The target is ADP-ribosylation/crystallin J1.

Target sequence: MNNTTILFRPIGQKELDLIVASSYTAFPPRLAYQPIFYPVLNEAYAVQIARDWNTKDQASSYVDYVTKFRVKKDFLDQYTVQTVGSSQHQEYWIPTEELAEFNANIIGKIEIIAEFRADEEKC

Starting minibinder sequence: NKILAFLKREFAKMAEYFEKRGRKESMEAMLIAYPILKEYYEKNPNISLEEFKLYVHKILRSQ

Computed backbone of the complex, before any changes:
């Protein structure tokens, strides 16, 4: 079966710009000290990260976004879902050298479904 | 110390995962990241676990 799985990823402006440069087809390579690309399974978890964690960082008083995308299920099945912290925090661990192949298994375009700005919270 | 225990546990899980998959670039990235995170704790020994987890998130996930 050629079914797809919907995944999410919270991103900043720099990563969005690179996604736009790819015509919405690919996530950019990880930095040299980042061993894992972390797509998440729950929209609420991605929103929590973008809204509550990334916008509260003094270094990231920037806008953050939530992306949504589809990945071939038969490719994704090689990975085990990781539950980190609470049971609602589900993600995949995609090793950095496997990201190019992961991107090739994204079906359709990467969609931007939410935008959060630090000044929206007033606090 | 629960901050160092957390850091060691997280990196042990990653190391096991990458060794099973033979992922040399991921192992190299992990070896770069670990001292960055450990040094941050050493310079901020009173940091709460919650604050440290946010820093780990920033370093490992954000671009």
């Amino acid at each position: 079966m050629n079914n797809t799985t919907i995944l999410f990823r919270p991103i900043g402006q720099k990563e969005l710009d690179l996604i736009v440069a790819s015509s919405y087809t690919a996530f950019p390579p990880r930095l040299a000290y980042q061993p894992i690309f972390y797509p998440v399974l729950n929209e609420a978890y991605a929103v929590q990260i973008a809204r509550d964690w990334n916008t509260k960082d003094q270094a990231s008083s920037y806008v953050d976004y939530v992306t949504k995308f589809r990945v071939k299920k038969d490719f994704l099945d090689q990975y085990t879902v990781q539950t980190v912290g609470s049971s609602q925090h589900q993600e995949y661990w995609i090793p950095t050298e496997e990201l190019a192949e992961f991107n090739a298994n994204i079906i359709g375009k990467i969609e931007i479904i939410a935008e959060f700005r630090a000044d929206e919270e007033k606090c | 110390n629960k901050i160092l225990a957390f850091l060691k546990r997280e990196f042990a899980k990653m190391a096991e995962y990458f060794e099973k998959r033979g992922r040399k670039e991921s192992m190299e990235a992990m070896l770069i990241a670990y001292p960055i995170l450990k040094e941050y704790y050493e310079k901020n020994p009173n940091i709460s676990l919650e604050e440290f987890k946010l820093y780990v998130h920033k370093i490992l996930r954000s671009q």

All structures and binding outcomes here are computed predictions, not measurements.

The first variant carries Y17D, and what happens to predicted binding is that it goes down. In the starting design, our parent, Y17 on helix 1 lies against target W93 and P95 and hydrogen bonds to the W93 backbone. Aspartate holds no steady contact, and binder M14 and R21 also lose interactions. A short, charged side chain probably cannot supply the reach and flat surface of tyrosine, so the parent stays.

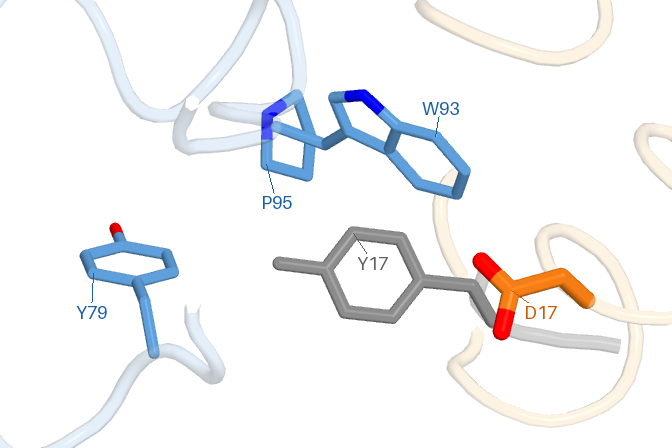
Y17D beside target Y79, W93 and P95, with the old side chain gray, the new one orange and target residues blue. Only one of the repeated predictions is pictured each time, with dashes for its possible hydrogen bonds; the description keeps to bonds found in a majority of the models.

I59F appears inconsequential for predicted binding and is not kept. Either residue at this helix 3 position rests on target Y33 and hydrogen bonds through its backbone to target Q34. Elsewhere, binder H57, K58 and Q63 gain or exchange contacts while binder I36 leaves target Y33, with no evident net benefit.

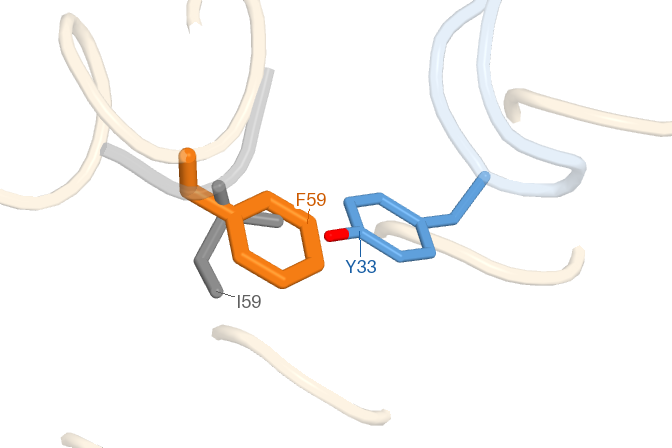
I59F beside target Y33.

The expectation for I32V is that it leaves binding about unchanged. I32 on helix 2 touches target A32 and Y33, whereas valine, one carbon smaller, reaches only Y33. The contact with target A32 therefore seems dispensable. The parent keeps isoleucine.

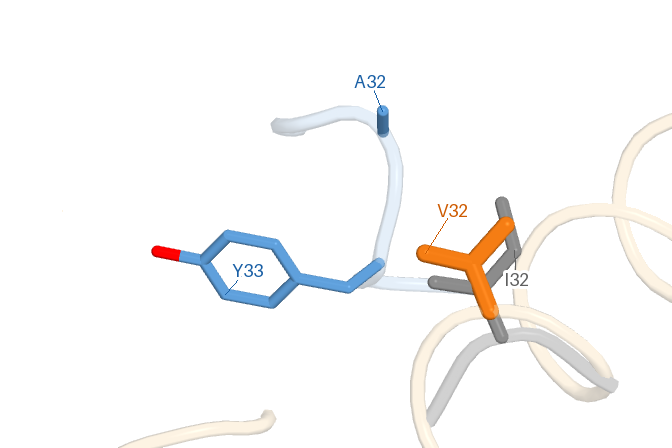
I32V with target A32 and Y33.

Modelling F18Y/I32A/L54R suggests far poorer binding to the target. In the parent, F18 sits against target P35, I36 and P95, I32 against target A32 and Y33, and L54 against target W53. The variant cannot be placed reliably on the target, so there are no new contacts to compare. Adding a hydroxyl, trimming a side chain and introducing a charge could each disturb nonpolar packing, but we cannot assign the loss to any one. All three are dropped.

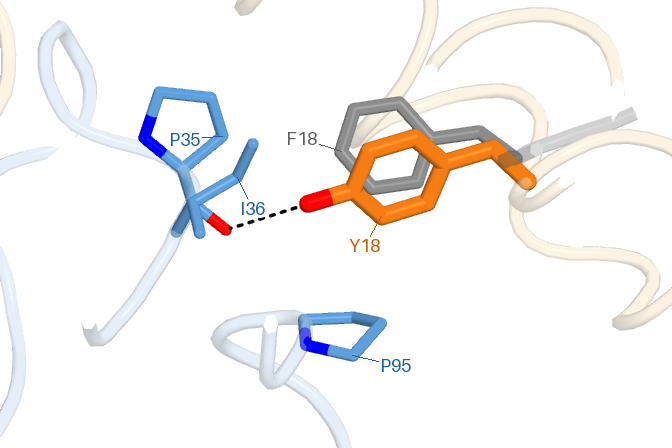
F18Y with target P35, I36 and P95.

Introducing I59L into the binder keeps its predicted affinity about the same. Leucine branches differently from isoleucine, yet it preserves the contact with target Y33 and the backbone hydrogen bond to target Q34. The parent is unchanged.

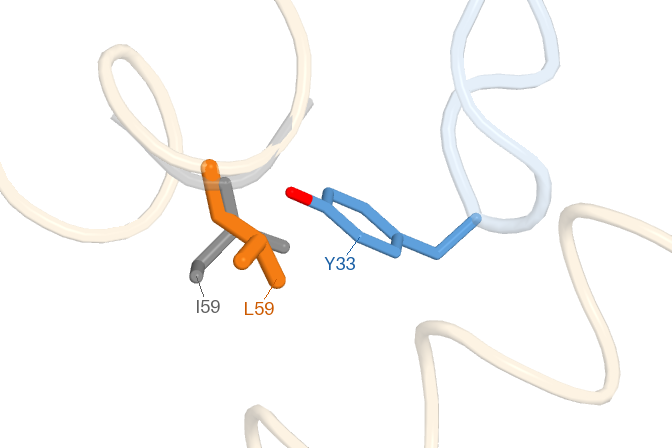
I59L next to target Y33.

With A33W, predicted binding goes down sharply. The small alanine on helix 2 fits against target Y33. Tryptophan replaces that packing with a hydrogen bond to the Y33 backbone, and on helix 1, M14, Y17 and F18 lose their contacts with target I36, P95 and P35, respectively. The likely reason is that the large ring finds too little room and disturbs the fit of the neighboring helix. Alanine stays.

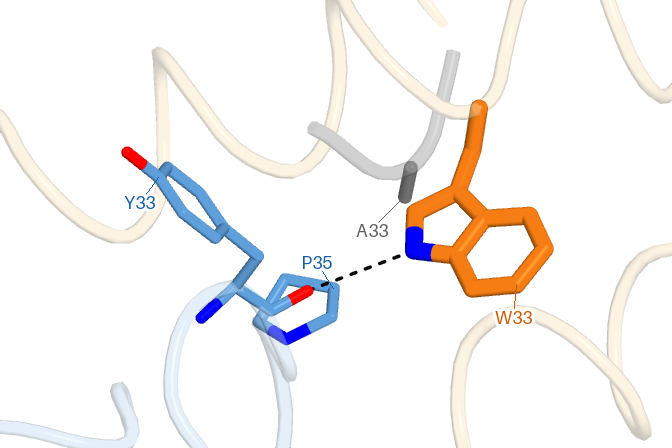
A33W with target Y33 and P35.

I59V appears neutral for computed binding and is not adopted. Like isoleucine, valine touches target Y33 and bonds through its backbone to target Q34. Four hydrophobic residues of differing shape now fare alike here, plausibly because each reaches the tyrosine and a main-chain hydrogen bond needs no particular side chain.

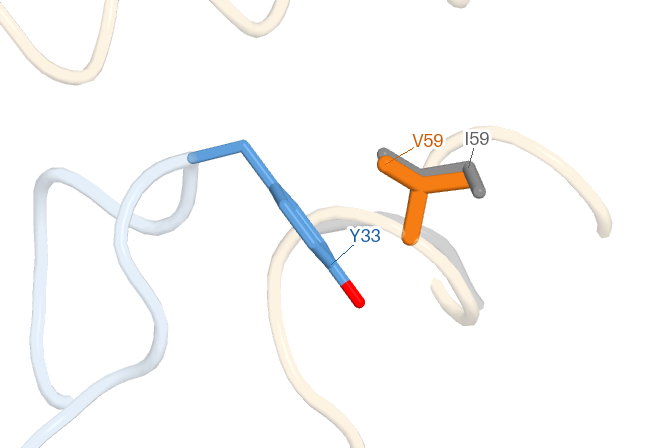
I59V beside target Y33.

R21M/R23G/R61E is expected to weaken binding greatly. Each of these arginines forms a salt bridge in the parent, R21 and R23 with target E98 and R61 with target E91. They also provide packing, against target Y79, P95 and Y38, respectively. The variant yields no trustworthy bound structure. Removing positive charges and placing a carboxylate near target E91 could well be costly, and glycine may loosen the loop, but these effects cannot be separated here. The parent stands.

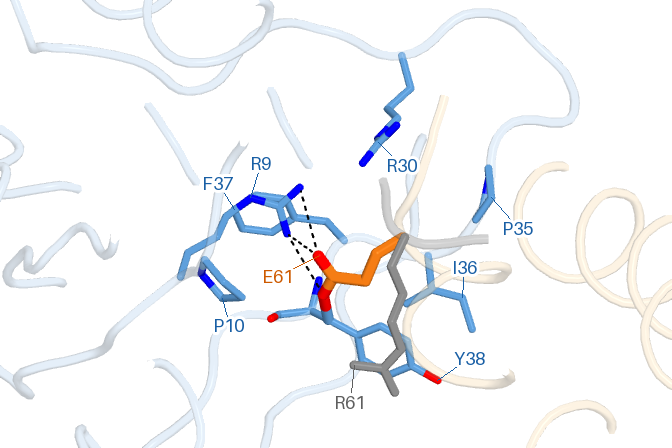
R61E among target residues including R9, R30 and Y38.

Evaluating E25K/I59F/S62R suggests better predicted binding to the target. On helix 2, E25 holds a negative charge close to target E97, and lysine removes that pairing while retaining the packing and backbone hydrogen bond. Near the binder's C terminus, R62 keeps serine's backbone bond to target Q34 and adds packing and a hydrogen bond with target Y62. F59 makes the same contacts as isoleucine.

Because I59F alone is neutral, charge relief at position 25 and longer reach at position 62 are the likelier explanations, though neither is tested separately. This variant becomes the parent, with all three mutations.

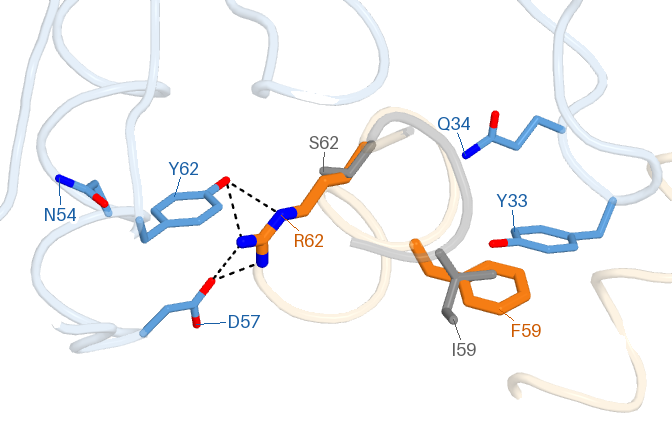
S62R and I59F with target Y33, Q34, N54, D57 and Y62.

Introducing S26I into this parent greatly lowers its predicted affinity. S26, early in helix 2, hydrogen bonds to the backbones of target P35 and T96, and to target E97 through both its side chain and its backbone. Isoleucine trades this network for packing against target P35, I36 and P95. The binder shifts, and its Y17 loses the bond to target W93 and the contact with P95. A bulky side chain without a hydroxyl seems ill suited to these polar partners, so serine is retained.

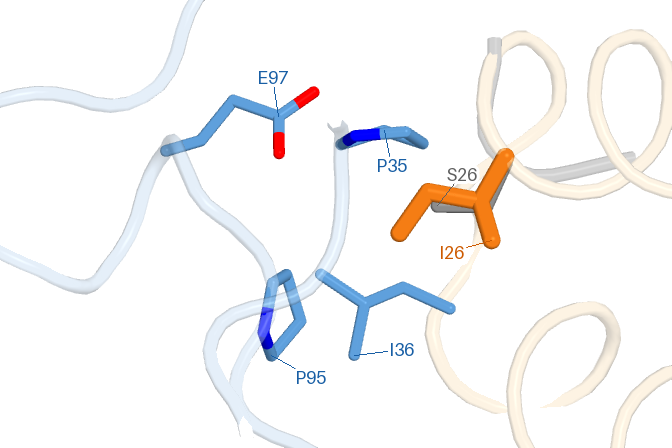
S26I with target P35, I36, P95 and E97, the old binder overlaid on the new pose.

What happens to modelled binding with L54M is that it stays put. Leucine and methionine both lean on target W53 from helix 3, and the more flexible chain finds no additional partner. The mutation is not carried forward.

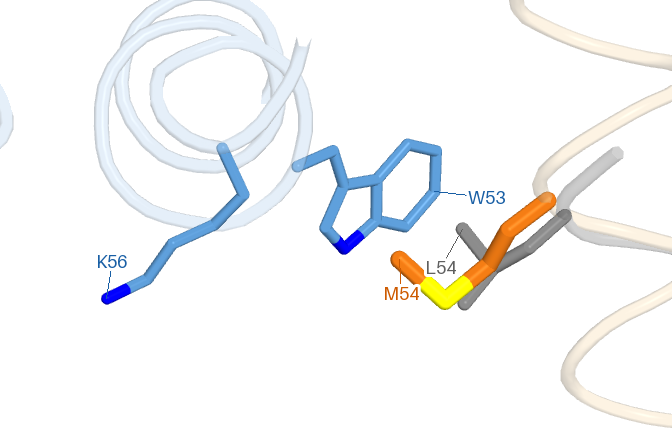
L54M near target W53 and K56.

P35S in the binder appears beneficial to predicted binding. Neither proline nor serine at this helix 2 position makes a lasting contact with the target, but the adjacent binder I36 regains its packing against target Y33. Proline lacks the amide hydrogen that a helix uses for its internal bonds, so replacing it may let helix 2 settle into a better shape. That is an inference, since direct contacts do not explain the gain. S35 joins the parent.

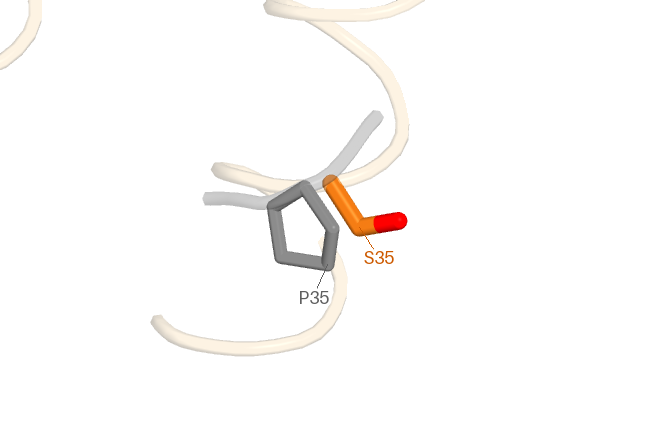
Binder mutation P35S, with no target residue close enough to be drawn.

The prediction for R23S is that it strengthens binding. In the loop between helices 1 and 2, R23 lies along target P95, E97 and E98 and forms a salt bridge with E98. Serine keeps only the P95 contact. Meanwhile, binder S26 gains packing against target P35, and binder F18 loses it against target P95.

These contacts do not readily explain an improvement, although a smaller residue may help the start of helix 2 seat itself. Notice that a modelled salt bridge is not always worth keeping. The parent now includes S23.

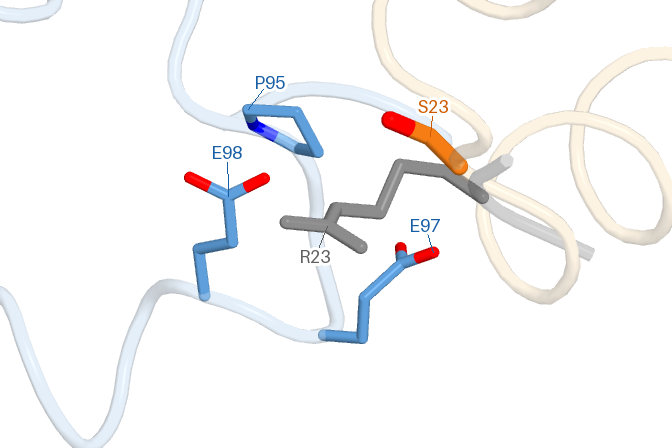
R23S with target P95, E97 and E98.

Modelling L54K suggests better binding to the target. Leucine touches target W53, whereas lysine has no steady partner on the target. Binder H57 also loses its packing against target W53, and binder K58 against target D57. Lost contacts alone do not account for the gain. Since methionine preserves the W53 contact without benefit, this position may simply suit a charged residue facing solvent. K54 is carried forward.

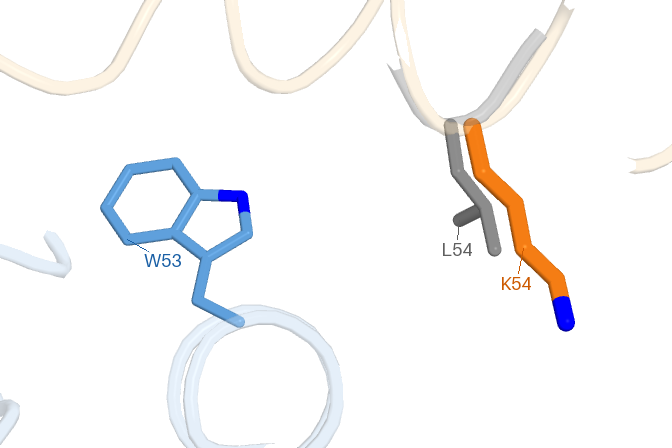
L54K near target W53.

Introducing S26G into the binder lowers its expected affinity. Glycine only grazes target P35, T96 and E97, the residues with which serine hydrogen bonds, and a new bond from binder S23 to target E97 does not make up the difference. Both a larger and a smaller replacement fare worse, which points to the value of serine's compact hydroxyl side chain. The parent keeps S26.

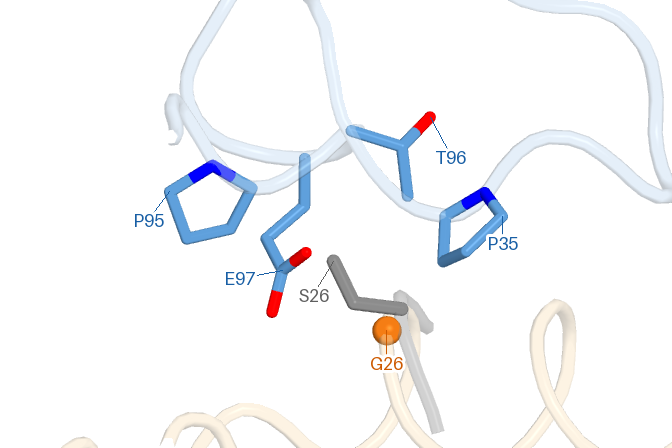
S26G with target P35, P95, T96 and E97.

With R62N, predicted binding goes down. In the current parent, R62 lies against target W53 and forms a salt bridge with target D64, so its side chain has changed partners since it was introduced. Asparagine retains only the backbone bond to target Q34. Binder K58 and R61 also lose their packing against target W53, although H57 regains it. Arginine's length and charge probably both matter here, and it stays.

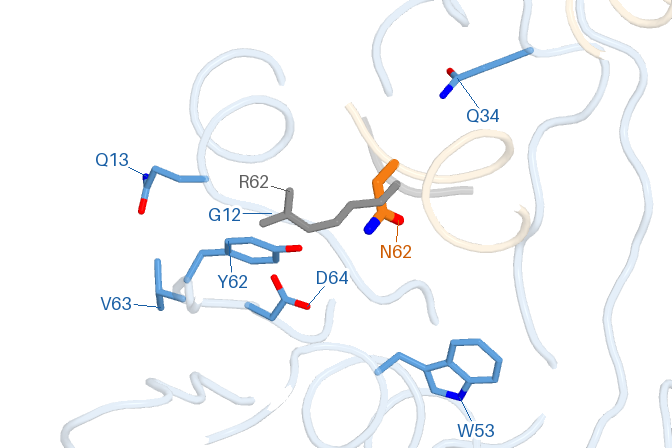
R62N among target residues including Q34, W53, Y62 and D64.

The best design overall carries R23S/E25K/P35S/L54K/I59F/S62R. It is predicted to bind far better than the starting design, and its interface is modelled with confidence.

Final sequence: NKILAFLKREFAKMAEYFEKRGSKKSMEAMLIAYSILKEYYEKNPNISLEEFKKYVHKFLRRQ

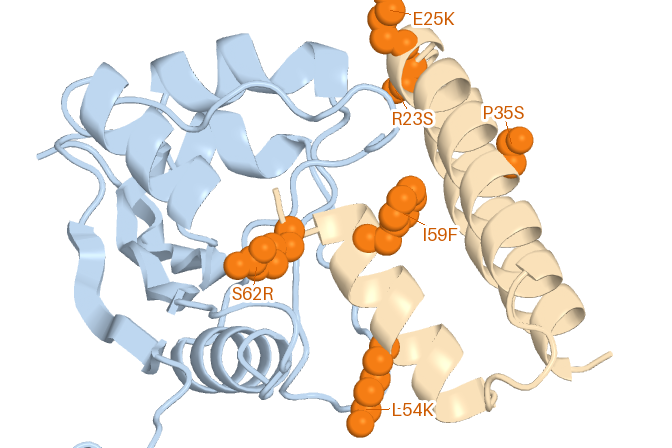
The final complex, with the target pale blue, the binder pale orange and the side chains that differ from the start as orange spheres.

For this target, the predictions favor a nonpolar patch flanked by specific polar contacts. On helix 1, binder M14, Y17 and F18 cover target P35, I36, W93 and P95, with tyrosine preferred over aspartate at 17. On helix 2, they favor serine at 26, bonded to target P35, T96 and E97, and a small residue at 33 against target Y33. Binder positions 32 and 59 meet that same tyrosine but tolerate other hydrophobic side chains.

The favored design also answers the target's acidic residues with arginines, pairing binder R21, R61 and R62 with target E98, E91 and D64, though only R62 is tested alone. It has lysine at 25 beside target E97, a mutation assessed only in combination. The predictions further prefer serine to arginine at binder position 23, serine to proline at 35 and lysine to leucine at 54. They argue against bulk at 26 or 33, losing the hydroxyl at 26, and the combinations F18Y/I32A/L54R and R21M/R23G/R61E, which alter several nonpolar contacts or salt bridges at once.